User: A lone histidine sits among many acidic side chains at this site on the target, Coil containing protein. The binder is a nanobody.

Target sequence: MTNYEIQQHIDALYRDLNNVEGMDEETARRVYNVDCKSEIIEVIQDEIDTCKAIMQPDLEDDDMDYDALCEVQGLSRYA

Starting binder: QVQLVESGGGLVQPGGSLRLSCAASGFRFSRSLMTWVRQAPGKGPEWIATIDFRGNTEYDDSTKGRFTISRDNAKNTLYLQMTSLKPEDTALYYCAKPMQLFLSPYYGGILYRGPGTQVTVSS

Computed backbone of the complex, before any changes:
Amino acid sequence: MTNYEIQQHIDALYRDLNNVEGMDEETARRVYNVDCKSEIIEVIQDEIDTCKAIMQPDLEDDDMDYDALCEVQGLSRYA
Amino acid sequence: QVQLVESGGGLVQPGGSLRLSCAASGFRFSRSLMTWVRQAPGKGPEWIATIDFRGNTEYDDSTKGRFTISRDNAKNTLYLQMTSLKPEDTALYYCAKPMQLFLSPYYGGILYRGPGTQVTVSS
């Protein structure tokens, strides 16, 4: 997976984060099945941070291994 | 630096059991969606199981009832307990961090994976 593709995913995660921040507390708890709104905000932010940690200034590692597993059959619940 | 390192593979007889481990570092493991994927020689990758940050699990039908995914967030470790192993389970088993979205379904990218651990089921 290229840094460009990872950045597009980060952009989508910021949209998720923005939507959650606009929800009231009760709605966020119900929609995400979490104990409080801040919990899902932290989960989304952690996902963004993980994506940023995988992005590298040097692209050779990004080109090699991630593309081999980009399309895994049977990962339907999260597709 | 994100790192996933699988261990616990080996040679086992049909009907046997193995427990695979995956040590994670460089990201917040406890808040992450995690998955196991396998790949046999000459075949495409096959999804096995996924566990979310709340501990909810899903399994591919081919391994359901025989394989159990679990996590220990205190140890930053993902597990795959395999039982009733068959020669068809022979593969390289990968621990992986899939891409995850929260407001819409998202099909099937792997953000990061480890080098894998070999499982060989043979008489």

How are changes to the binder judged?

Reply: Each step is compared with the working design, the best variant so far. All structures and outcomes here are computed, not measured.

User: What does E58Q/M99H do?

Reply: Binder Glu58, in CDR2, forms a salt bridge with target Arg77, while Met99, in CDR3, rests against target Met1 and His9. The pair scores below the start. No reliable pose emerges, so contacts cannot explain the loss, and neither change can be blamed alone.

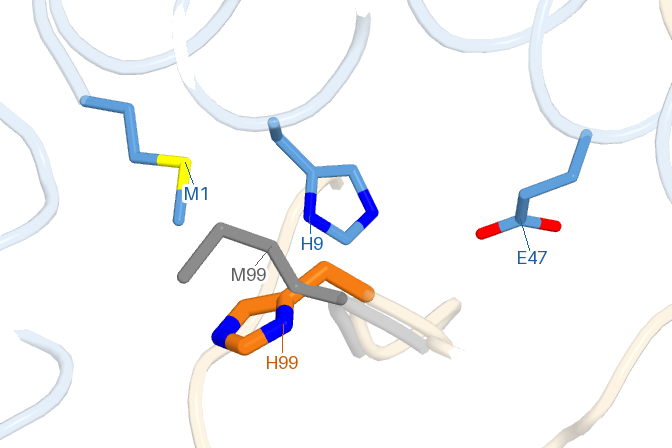
M99H near target Met1, His9 and Glu47, with the old side chain gray, the new one orange and target residues blue. Dashes in these pictures mark polar contacts in a single prediction; some don't hold up in repeat predictions, and the text doesn't count them.

User: What about L111W?

Reply: Leu111, in CDR3, lies against target Cys51 and Ile54. With tryptophan, predicted affinity falls. The binder cannot be placed with confidence, so it is only a guess that the large ring is too bulky for this hydrophobic patch.

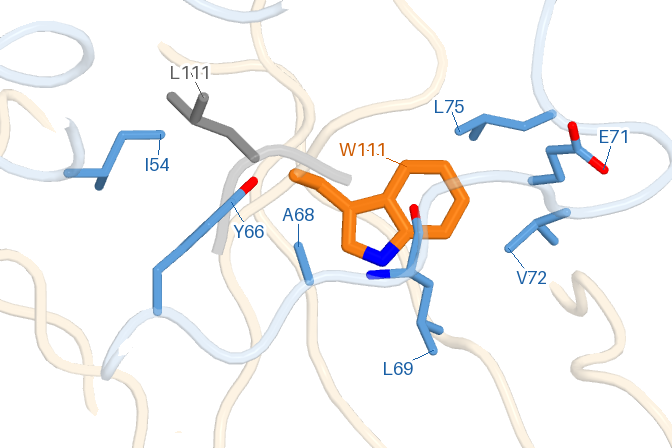
L111W with target Ile54, Tyr66, Leu69 and Val72.

User: And L33Y, in CDR1?

Reply: Binder Leu33 touches target Tyr78. Tyrosine comes out behind in the prediction. A larger, more polar side chain may fit poorly here, but there is no dependable pose to show it.

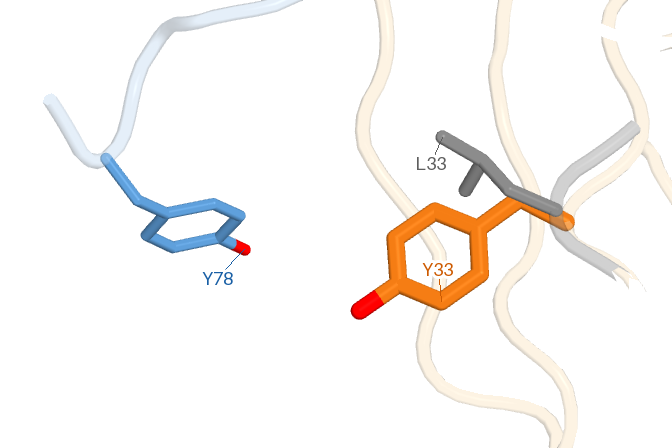
L33Y beside target Tyr78.

User: How does R31Q fare?

Reply: Arg31, in CDR1, forms salt bridges with target Glu42 and Asp46 and touches Val43. Computed binding stays about level, and the start remains the working design. Gln31 keeps only the Val43 contact. In a shifted pose, binder Phe53 reaches target Ile40 while binder Phe27 leaves target Thr50, so gains and losses may cancel.

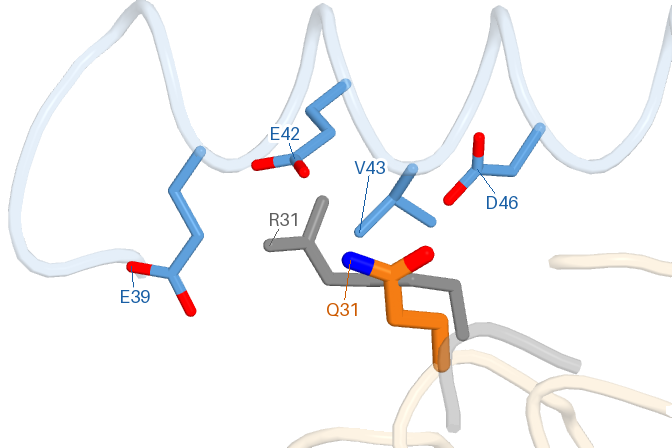
R31Q with target Glu39, Glu42, Val43 and Asp46.

User: What happens with L103V/Y107K?

Reply: In CDR3, Leu103 contacts target Asp16, Asn19 and Tyr32, and Tyr107 contacts target Ser76. The variant scores about the same and is not kept. Neither new residue holds a steady contact, but the binder moves and finds others, such as its Met99 against target Glu5, which may compensate.

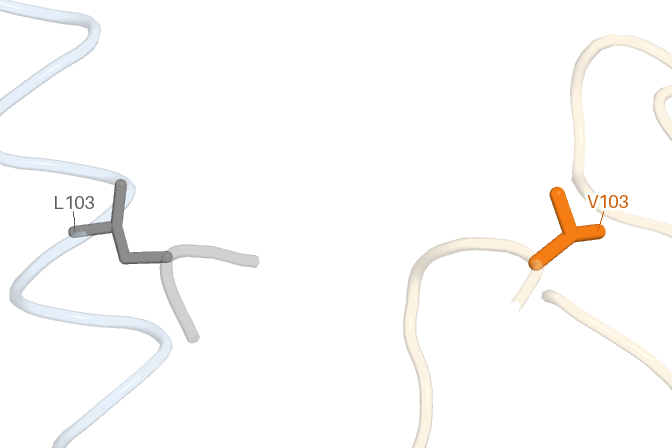
L103V, with the old binder laid onto the new pose and no target residue close enough to draw.

User: And P98G/P105S, in the same loop?

Reply: Binder Pro98 only grazes target Glu47 and Leu75, and Pro105 grazes target Ala79. The pair gives a predicted gain and becomes the working design. Gly98 and Ser105 touch the target only lightly, but the pose shifts: binder Gln100 gains a hydrogen bond to target Glu47, and binder Lys97 meets target Thr50. Removing rigid prolines may let CDR3 settle better, though neither change is tested alone.

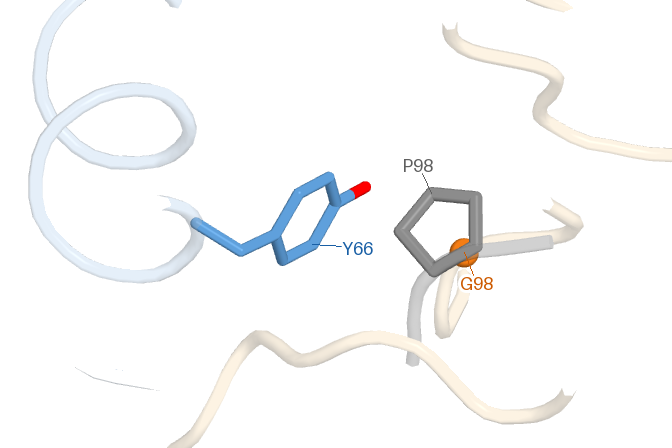
P98G near target Tyr66, with the old binder laid onto the new pose.

User: What does R28L do?

Reply: Arg28, in CDR1, forms a salt bridge with target Asp46. Computed binding goes down with leucine. Leu28 still touches Asp46 but cannot pair with its charge, and binder Gln100 loses its added hydrogen bond. This acidic spot probably prefers a positive partner.

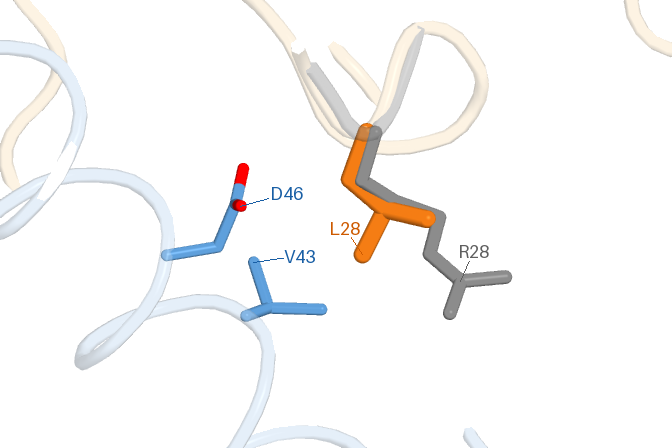
R28L with target Val43 and Asp46, the old binder overlaid on the new pose.

User: What about E58R?

Reply: In the working design, binder Glu58 no longer has a stable target contact. Arginine comes out ahead in the prediction and is carried forward. Arg58 forms a salt bridge with target Glu71 and lies along Ala68 and Val72. As the pose shifts, binder Tyr107 also hydrogen-bonds to the backbone of target Glu5. A long, positive side chain seems to suit a helix offering both an acid and a nonpolar surface.

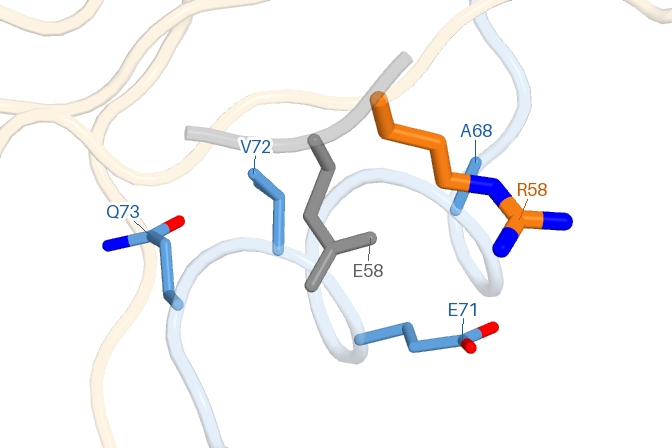
E58R with target Ala68, Glu71, Val72 and Gln73.

User: How does S104H compare?

Reply: Ser104, in CDR3, touches target Ala12 and hydrogen-bonds to target Asp16 through both backbone and side chain. Histidine scores below the working design. It keeps those bonds and reaches target Arg15 and Asn19, but the binder moves and its Tyr107 loses the bond to target Glu5. Making room for the ring may cost more than the new contacts return.

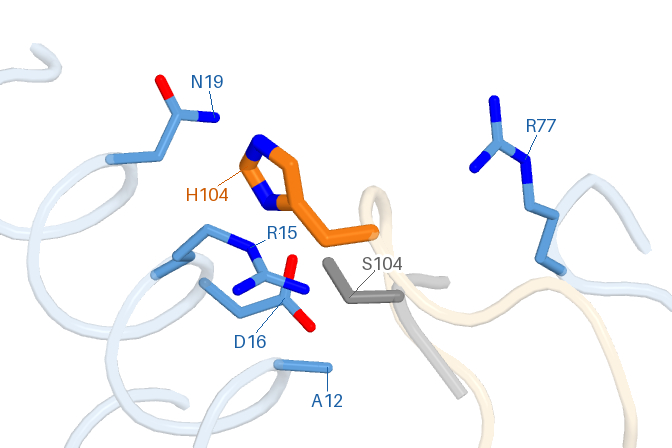
S104H with target Ala12, Arg15, Asp16, Asn19 and Arg77.

User: And L33A?

Reply: Binder Leu33 now sits against target Leu69 and Gln73. Alanine brings a large predicted loss. It makes no lasting contact, the pose shifts, and binder Tyr107 again lets go of target Glu5. A methyl group is probably too short to fill the space that leucine occupies.

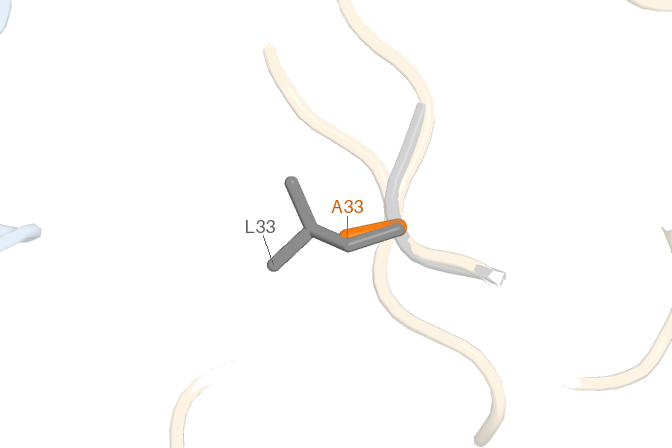
L33A, with the old binder overlaid on the new pose and no target residue within drawing range.

User: What does L33Y do in this background?

Reply: It replaces the same leucine, which touches target Leu69 and Gln73. Predicted affinity falls, though less steeply than with alanine. Tyr33 merely brushes target Leu75 in an altered pose. With both smaller and larger residues behind, the position appears to favor a medium aliphatic side chain.

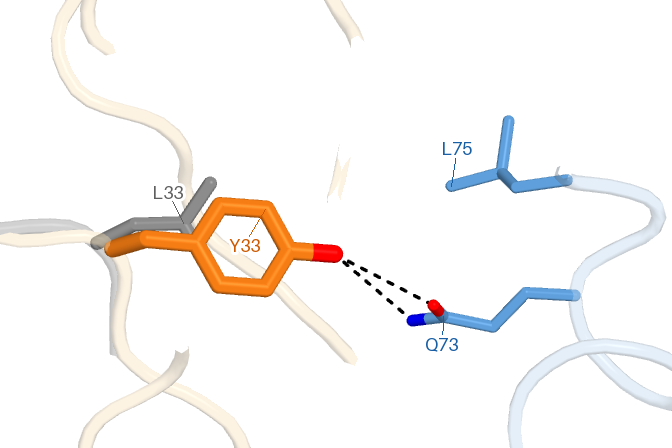
L33Y near target Gln73 and Leu75, with the old binder laid onto the new pose.

User: What about K97N?

Reply: Lys97, at the start of CDR3, forms a salt bridge with target Glu47 and touches Thr50. The variant scores far below the working design. There is no trustworthy pose to inspect, but asparagine is short and neutral, so losing the salt bridge is a plausible cause.

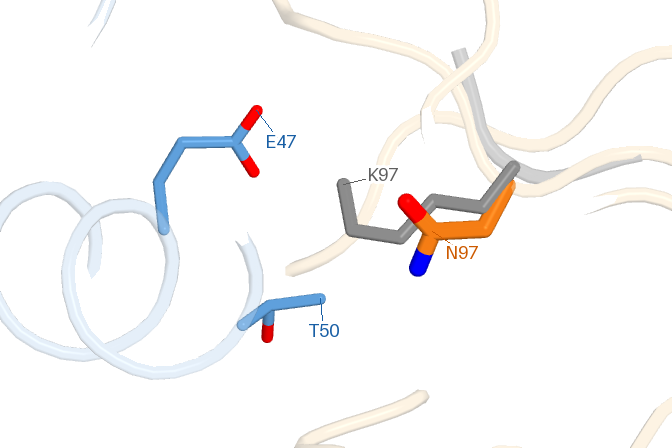
K97N with target Glu47 and Thr50, the variant laid onto the earlier design's pose.

User: How does R31T fare?

Reply: Binder Arg31 still pairs with target Glu42 and Asp46 and touches Val43. Computed binding goes up, and threonine joins the working design. Thr31 contacts Val43 and hydrogen-bonds to Asp46, while binder Arg28 takes over the salt bridge to Glu42 and framework Arg113 gains one with target Glu60. Threonine's methyl and hydroxyl groups may match the neighboring valine and aspartate, whereas glutamine in the earlier background touches only the valine.

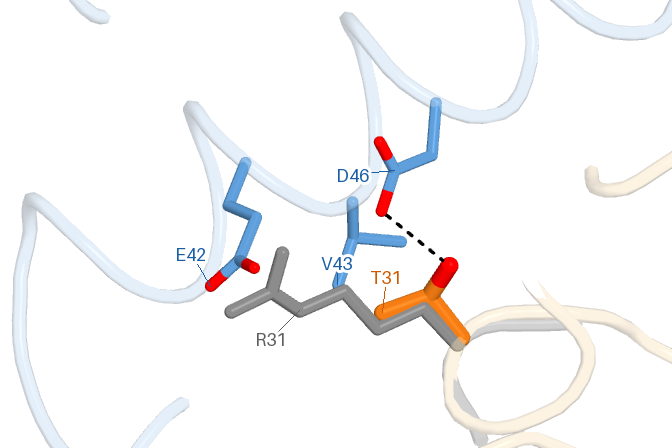
R31T with target Glu42, Val43 and Asp46.

User: And D52Y, in CDR2?

Reply: Binder Asp52 makes only glancing contact with target Val72 and Gln73. Predicted affinity falls sharply. Tyr52 just grazes target Ala79, and the shifted binder loses the contacts of its Leu33 with target Leu69 and Gln73 and of its Asn56 with target Val72. The bulky ring may push this face away from the helix.

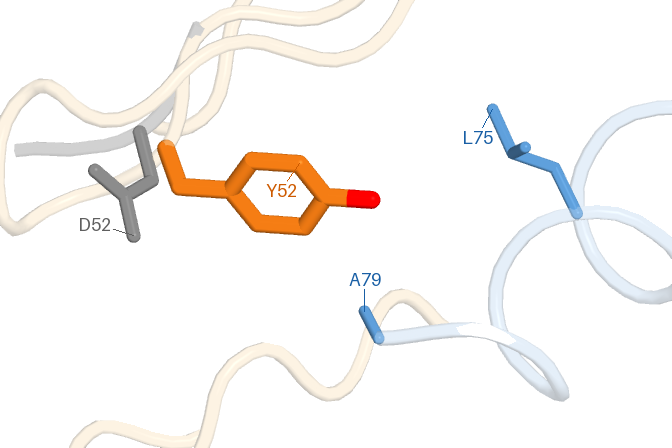
D52Y near target Leu75 and Ala79, the old binder overlaid on the new pose.

User: What happens with T31K?

Reply: Binder Thr31 touches target Val43 and hydrogen-bonds to Asp46. Lysine comes out far behind in the prediction. It keeps Val43 and forms a salt bridge with target Glu39, but gives up Asp46. The links from binder Tyr107 to target Glu5 and from binder Arg113 to target Glu60 also disappear. Since arginine trails threonine too, a compact fit seems to matter more here than positive charge.

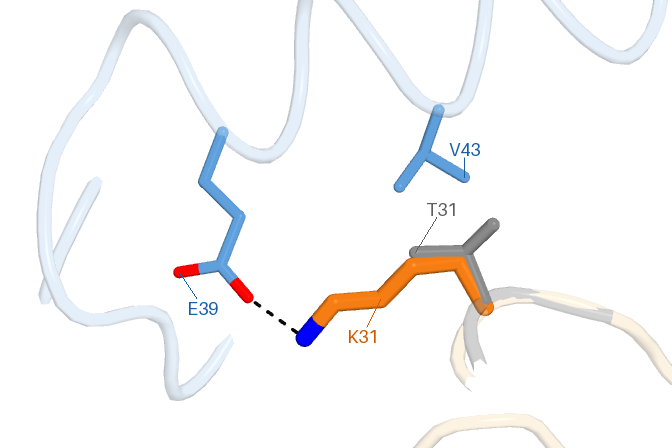
T31K with target Glu39 and Val43, the old binder laid onto the new pose.

User: What does G108K do?

Reply: Gly108, in CDR3, lightly touches target Met64, Tyr66 and Leu69. The result is a predicted loss. Lys108 finds no steady partner, and binder Leu33 and Asn56 lose their target contacts as the pose moves. The loop may need glycine's small size or backbone freedom here.

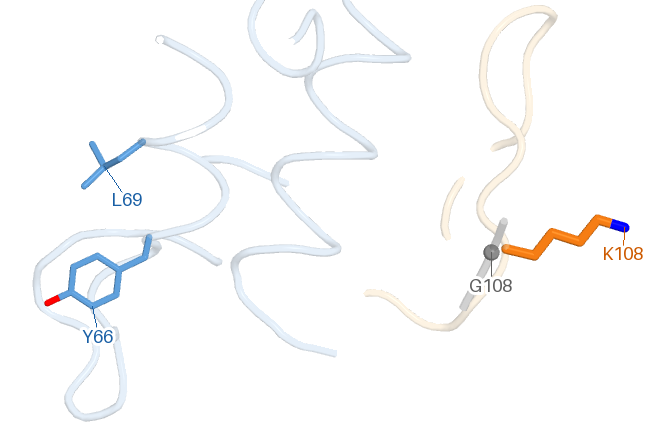
G108K with target Tyr66 and Leu69.

User: What about F102V/S104H?

Reply: Binder Phe102 nestles among target Leu13, Asp16, Tyr32, Ile40, Val43 and Ile44, with a backbone hydrogen bond to Arg77. Binder Ser104 touches target Ala12 and bonds to Asp16. Computed binding goes down steeply. In the shifted pose, Val102 reaches only target Ile40 and Ile44, and His104 has no stable contact. Valine probably underfills the largely hydrophobic pocket, but S104H also loses on its own in an earlier step, so the blame cannot go wholly to F102V.

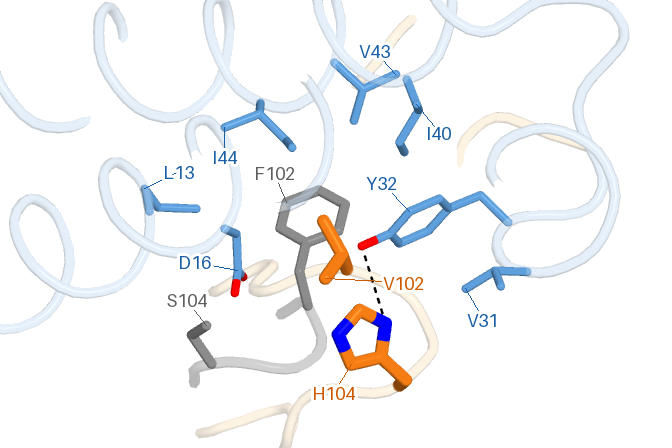
F102V/S104H with target Leu13, Asp16, Tyr32, Ile40, Val43 and Ile44.

User: And T57M?

Reply: Thr57, in CDR2, only brushes target Val72. The prediction is essentially unchanged, and threonine stays. Met57 has no consistent contact, while binder Arg58 leaves target Ala68 and binder Tyr112 leaves target Ile54. The position probably contributes little to the interface.

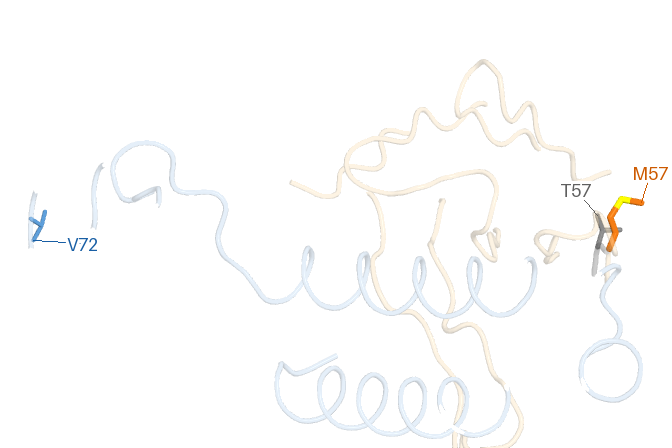
T57M beside target Val72.

User: Which design ranks best overall?

Reply: The one carrying R31T/E58R/P98G/P105S. It scores far above the start, and its interface is predicted with moderate confidence.

Its sequence: QVQLVESGGGLVQPGGSLRLSCAASGFRFSTSLMTWVRQAPGKGPEWIATIDFRGNTRYDDSTKGRFTISRDNAKNTLYLQMTSLKPEDTALYYCAKGMQLFLSSYYGGILYRGPGTQVTVSS

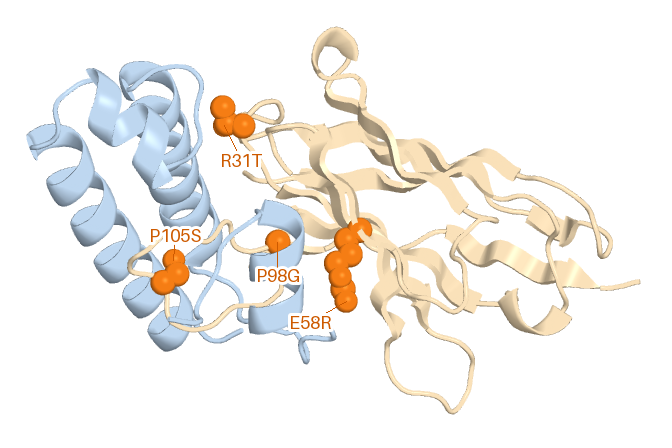
The whole final complex, with the target pale blue, the binder pale orange and side chains that differ from the start as orange spheres.

User: So what does this target want from a binder?

Reply: The predictions favor a hydrophobic anchor surrounded by well-placed polar contacts. Binder Phe102 fills the pocket around target Leu13, Tyr32, Ile40 and Ile44, while binder Met99 and Gln100 engage the lone histidine, His9. Leucine is preferred at binder position 33, against target Leu69, and at 111, against target Cys51.

Positive side chains are favored where they meet particular acids: binder Lys97 with target Glu47, Arg58 with target Glu71, and Arg28 with target Glu42 and Asp46. Small hydroxyl residues do best at binder positions 31 and 104, bonding to target Asp46 and Asp16 respectively. In CDR3, Gly98 and Ser105 together are favored over the prolines.

The predictions argue against bulky rings at binder positions 33, 52, 104 and 111, against shrinking Leu33 and probably Phe102, and against removing the charge at 28 or 97. Acidic as the target is, they also disfavor lysine at binder positions 31 and 108, so added charge is expected to help only where the side chain also fits.